Biochemist: How does a binder grip a surface where greasy side chains lie among charges and exposed backbone? That is the problem at this site on a bacterial clan AA aspartic protease.

The target sequence is: MISGSVRNREAIIEIEVSAPGQPPQQVAAVIDTGYNGYLTLPGQLVTALRLPFVGHRRGTLADGSVTRLDVYLATVPWHGHPKEVLISQAAGAPLIGMSLLDGSRMTVDVVDGGDVTIDELP

The starting nanobody is: QVQLQESGGGLVQAGGSLRLSCAASEHTSSIDAMGWFRQAPGKEREFVAAIILAEDFLYYADSVKGRFTISRDNAKRTQYLQMSSLKPEDTAVYYCAARRRGPSFRRASEYDYWGQGTQVTVSS

Structural biologist: All structures and binding effects here are computed, and would need confirming by experiment. Numbering is sequential along each chain, not by an antibody scheme. Initially, the binder's CDR2 loop covers a patch around target Leu86, while CDR3 meets the strand carrying target Lys83 and Glu84.

Biochemist: What does Gly102→Ser + Arg106→Tyr do in CDR3?

Structural biologist: Predicted binding is greatly reduced. Binder Gly102 originally makes a backbone hydrogen bond to target Lys83, and Arg106 a salt bridge to target Glu84. This candidate cannot be placed reliably, so neither mutation can be singled out.

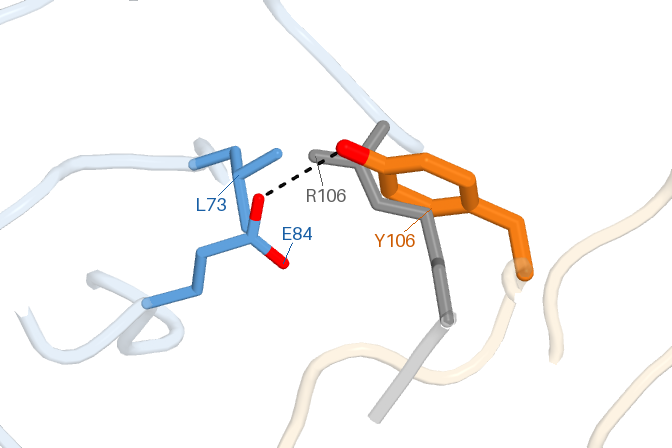
Arg106→Tyr near target Leu73 and Glu84, with the old side chain gray, the new one orange and target residues blue. In every panel, a dashed line is a polar contact in that particular model; a bond that most other predictions lack is treated as absent in the text.

Biochemist: And Pro103→Tyr, in the same loop?

Structural biologist: Predicted binding is greatly improved. Tyrosine keeps proline's backbone hydrogen bond with target Glu84, while adding packing against target His81 and Lys83 and a hydrogen bond to Glu120. Its longer reach probably helps. Binder Ile52 also gains contact with target Tyr38, and binder Phe105 a backbone bond to Glu84. This becomes the best design so far.

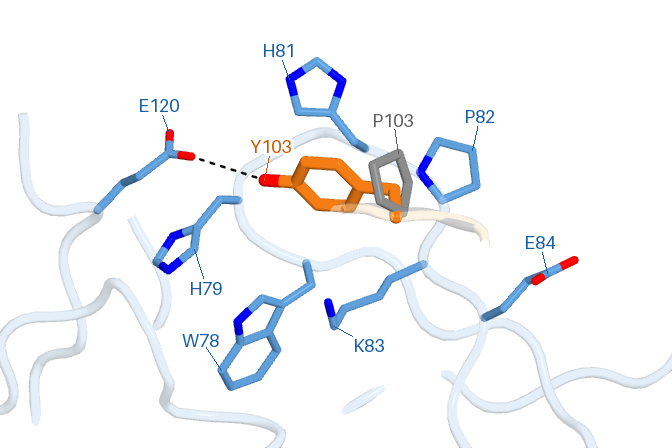
Pro103→Tyr beside target His81, Lys83, Glu84 and Glu120.

Biochemist: From there, what about Tyr103→Thr + Phe105→Leu?

Structural biologist: The pair is predicted to impair binding severely. It removes the tyrosine and a CDR3 ring resting on target Tyr38 and Leu86. Lost aromatic packing is a plausible cause, but no trustworthy arrangement emerges to show the new contacts.

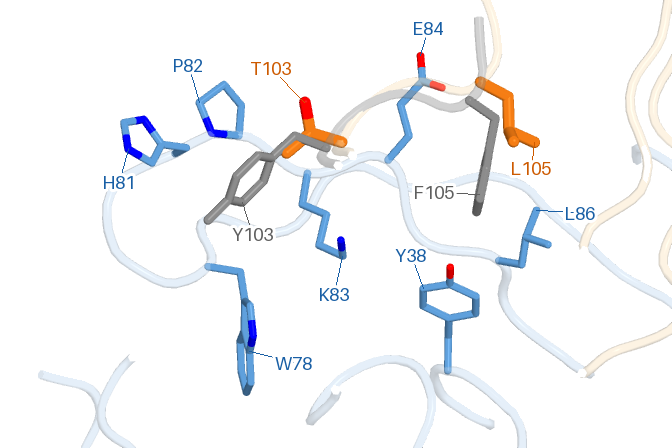
Tyr103→Thr + Phe105→Leu with target Tyr38, His81, Lys83 and Leu86.

Biochemist: How does Tyr103→Phe fare?

Structural biologist: Predicted binding is reduced. The ring still lies against target His81 and Lys83, but the hydrogen bond to Glu120 disappears. The hydroxyl seems useful on this ring, though other shapes need not depend on it.

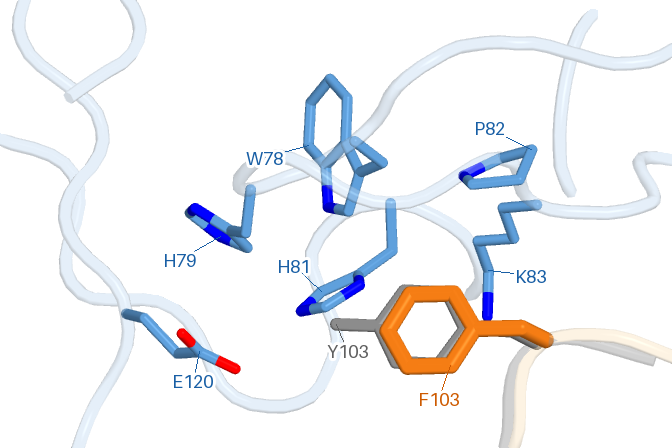
Tyr103→Phe near target His81, Lys83 and Glu120.

Biochemist: What happens with Ile52→Pro in CDR2?

Structural biologist: Predicted binding is sharply reduced. Isoleucine touches target Tyr38 and Leu86, whereas proline reaches only Leu86. Binder Glu55 and Phe57 also lose contact with target Gly37 and His56, respectively, suggesting that proline's constrained backbone distorts the loop.

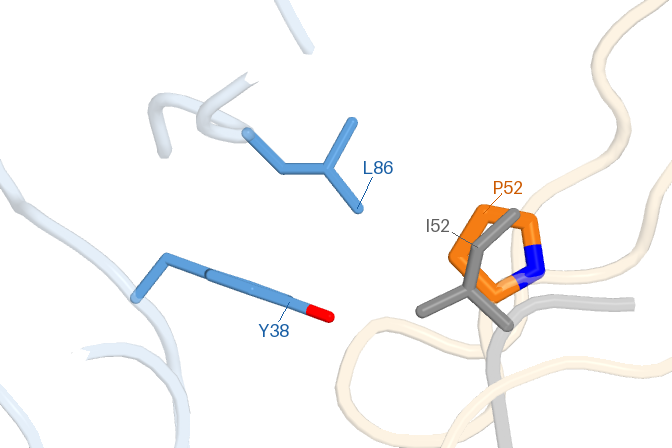
Ile52→Pro beside target Tyr38 and Leu86.

Biochemist: And Glu55→Met, further along CDR2?

Structural biologist: That is predicted to improve binding. Methionine retains the packing against target Gly37, Tyr38, Arg57 and Leu86, while giving up a hydrogen bond to Tyr38's backbone. An uncharged chain is probably easier to bury on this partly greasy surface. Met55 joins Tyr103 in the best design so far.

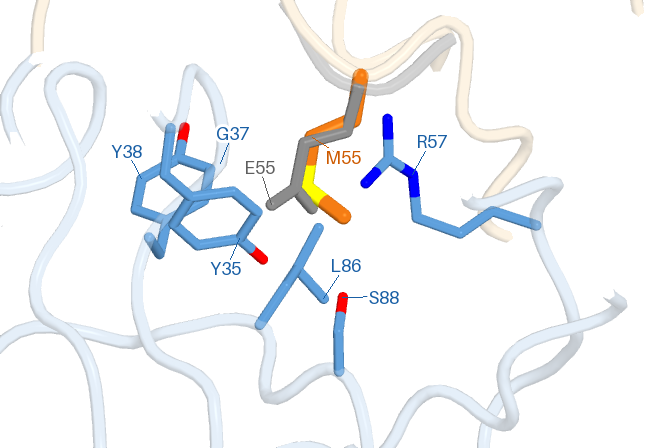
Glu55→Met among target Gly37, Tyr38, Arg57 and Leu86.

Biochemist: What about the neighbouring mutation, Ala54→Val?

Structural biologist: Predicted binding is essentially unchanged. A backbone hydrogen bond to target Asn36 gives way to packing against that residue, perhaps an even trade. The best design so far keeps alanine.

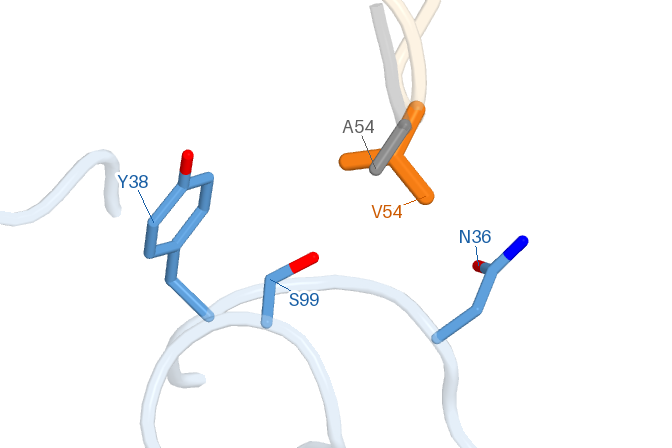
Ala54→Val near target Asn36, Tyr38 and Ser99.

Biochemist: What does Phe105→Tyr do?

Structural biologist: It is predicted to impair binding. The backbone bond to target Glu84 survives, but packing against target Tyr38 and Leu86 is replaced by a hydrogen bond to Tyr38. Binder Ala54 also loses its bond to target Asn36. The new polar contact apparently cannot repay those losses.

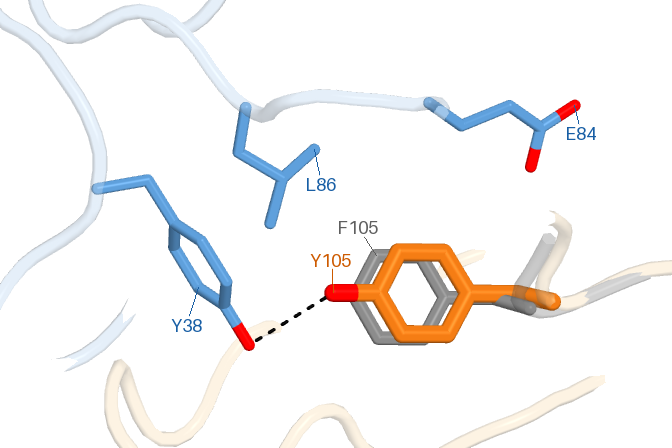
Phe105→Tyr with target Tyr38, Glu84 and Leu86.

Biochemist: And Tyr103→Leu?

Structural biologist: Predicted binding is about unchanged, so tyrosine stays. Leucine preserves the packing on target His81 and Lys83 and the backbone bond, without bonding to Glu120. That bond therefore looks dispensable. A like-charge approach between binder Asp32 and target Asp102 also disappears, but the contacts do not clearly explain why leucine is tolerated when phenylalanine is not.

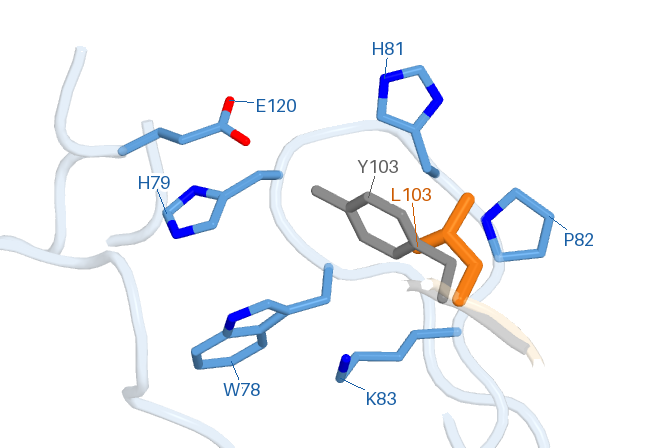
Tyr103→Leu beside target His81, Lys83 and Glu120.

Biochemist: How about Gly102→Arg + Tyr103→Gln?

Structural biologist: Predicted binding is greatly reduced. Both positions keep their backbone bonds, and glutamine lies along target His81, Pro82 and Lys83, though without bonding to Glu120. Binder Phe105 shifts from target Tyr38 to Leu73. Losing either glycine's flexibility or tyrosine's ring could matter; this candidate cannot separate them.

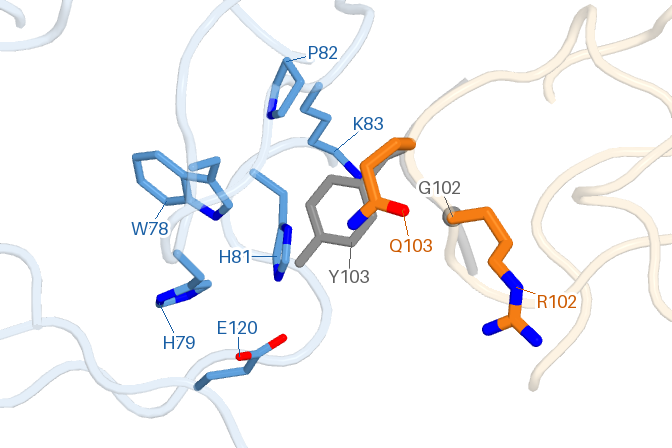
Gly102→Arg + Tyr103→Gln near target His81, Pro82, Lys83 and Glu120.

Biochemist: What comes of Ile52→Phe + Ala54→Val?

Structural biologist: Predicted binding is improved. Phenylalanine contacts target Tyr38 and Leu86, as isoleucine does, and valine again trades the bond to target Asn36 for packing. Binder Tyr103 gains contact with target Pro82, while binder Ser104 loses its bond to target Glu84. Since valine alone is neutral, the broader ring probably supplies the gain, although the mutations may cooperate. Both enter the best design so far.

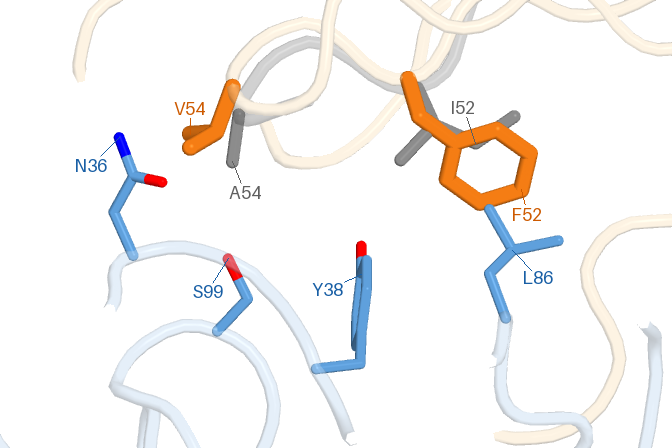
Ile52→Phe + Ala54→Val with target Asn36, Tyr38 and Leu86.

Biochemist: On that background, what about Phe105→His?

Structural biologist: Predicted binding is strongly reduced. Histidine keeps phenylalanine's contacts with target Glu84, adds a bond to its backbone and touches target Leu86. However, binder Phe52 loses target Tyr38, and binder Tyr103 loses target Pro82. Those losses, or the cost of burying a more polar ring, may outweigh the additions.

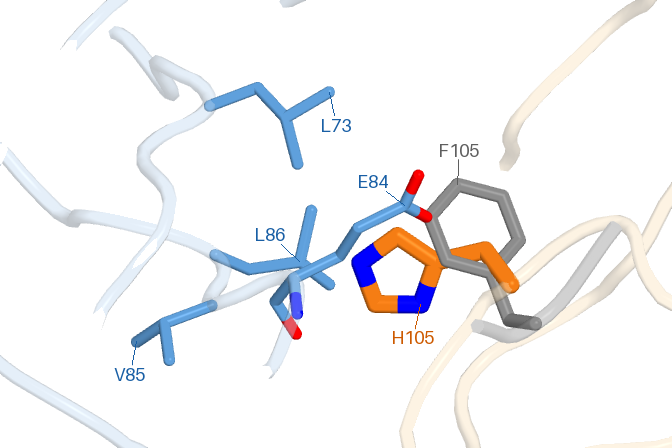
Phe105→His near target Leu73, Glu84 and Leu86.

Biochemist: And Phe57→Tyr + Phe105→Gln, spanning both loops?

Structural biologist: Together they are predicted to impair binding greatly. Binder Phe57 covers target Val54, Gly55, His56, Val71 and Leu86, whereas tyrosine meets only target Val54 and Leu73. Glutamine merely grazes target Glu84, and binder Tyr59 moves from target Val54 to Glu84. The interface appears to slip, with neither mutation separately accountable.

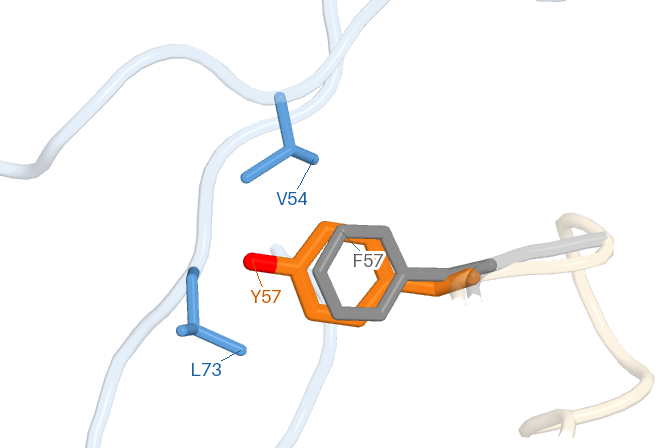
Phe57→Tyr near target Val54 and Leu73, with the old binder superimposed on the new pose.

Biochemist: What does Met55→Asp + Tyr103→Phe give?

Structural biologist: Predicted binding is much reduced. Aspartate forms a salt bridge with target Arg57 but lacks methionine's packing on Tyr38 and Leu86. Phenylalanine loses tyrosine's contacts with target Trp78 and Glu120. That mutation is unfavorable alone in an earlier design, so aspartate's share is uncertain, but the salt bridge does not rescue the pair.

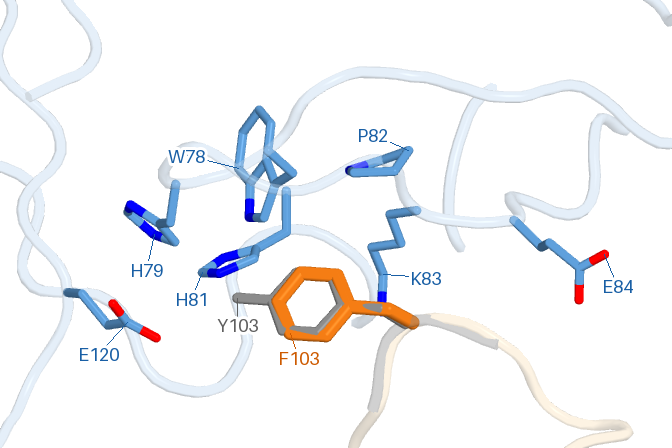
Tyr103→Phe with target Trp78, His81, Lys83 and Glu120.

Biochemist: How does Phe57→Tyr + Ser104→Tyr compare?

Structural biologist: Predicted binding is greatly reduced. Binder Tyr57 keeps the ring's packing and bonds to the backbone of target Val54. Where serine only brushes target Glu84, binder Tyr104 packs against it and bonds to target Pro82's backbone. Meanwhile, binder Tyr103 loses target Pro82 and Glu120. Disturbing that residue may contribute, but the contacts do not fully explain so large a drop.

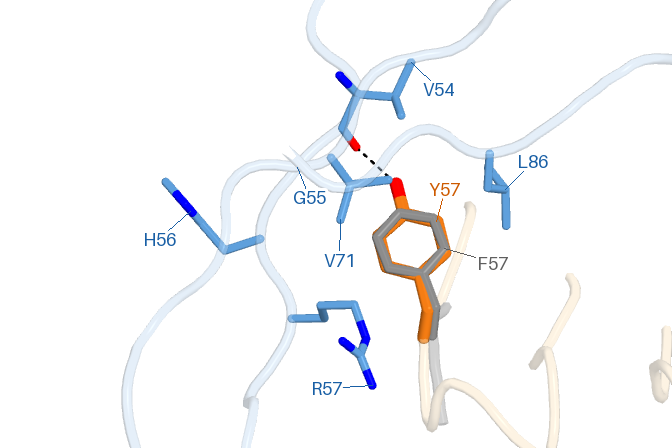
Phe57→Tyr among target Val54, Gly55, His56, Val71 and Leu86.

Biochemist: What about Tyr103→Ser?

Structural biologist: It is predicted to impair binding. Serine keeps the backbone bond with target Glu84 and touches Lys83, but loses target Trp78, His81, Pro82 and Glu120. It is probably too short to cover this surface.

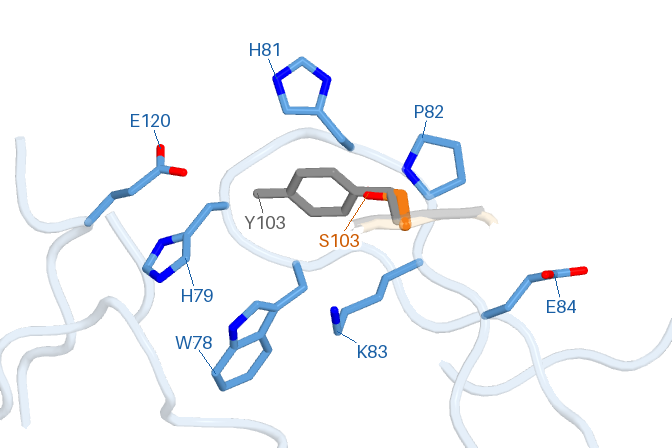
Tyr103→Ser beside target Trp78, His81, Pro82, Lys83 and Glu120.

Biochemist: And Ser104→Leu?

Structural biologist: Predicted binding is effectively unchanged. Leucine rests against target Glu84, which serine scarcely reaches, but a greasy group beside a carboxylate presumably offers little. Serine stays.

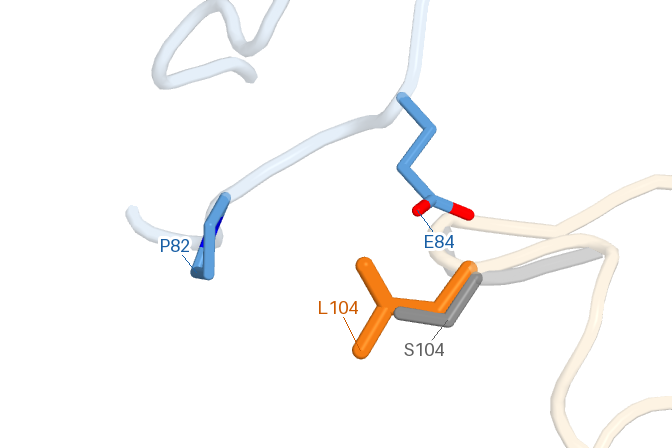
Ser104→Leu near target Pro82 and Glu84.

Biochemist: Which design comes out best overall?

Structural biologist: The one carrying Ile52→Phe + Ala54→Val + Glu55→Met + Pro103→Tyr. Its predicted binding is greatly improved over the start, and its interface is modelled with confidence.

Its sequence is: QVQLQESGGGLVQAGGSLRLSCAASEHTSSIDAMGWFRQAPGKEREFVAAIFLVMDFLYYADSVKGRFTISRDNAKRTQYLQMSSLKPEDTAVYYCAARRRGYSFRRASEYDYWGQGTQVTVSS

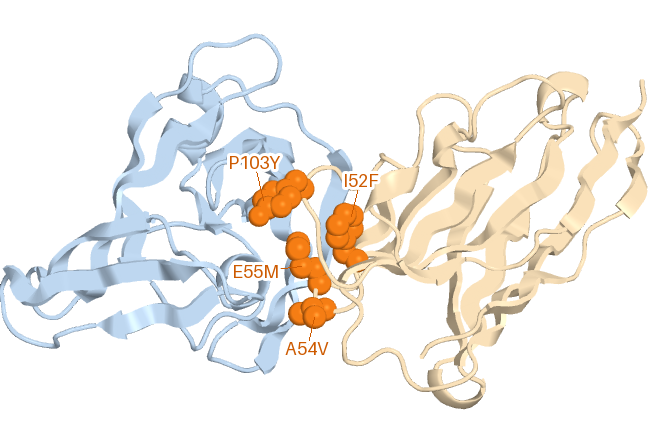
The whole final complex, with the target pale blue, the binder pale orange and side chains that differ from the start as orange spheres.

Biochemist: So what does this target want from a binder?

Structural biologist: In CDR2, the predictions favor nonpolar coverage: binder Phe52 and Met55 against target Tyr38 and Leu86, with binder Phe57 across the adjoining strands. Binder position 54 accepts alanine or valine.

In CDR3, they favor backbone hydrogen bonds to target Lys83 and Glu84, with a substantial side chain at binder position 103. Tyrosine combines packing with a bond to target Glu120, and leucine does about as well, while proline, serine and phenylalanine fall short. Binder position 105 prefers phenylalanine, and 104 tolerates serine or leucine. Binder Arg101 and Arg106 retain salt bridges to target Asp102 and Glu84, respectively, though no candidate isolates their value.

The predictions argue against proline at binder position 52 and polar rings at 105. They also suggest caution with acidic residues at 55 and with replacing binder Phe57 or Gly102, although those two change only in paired mutations. Across this site, they generally favor preserving nonpolar packing over trading it for another hydrogen bond or salt bridge.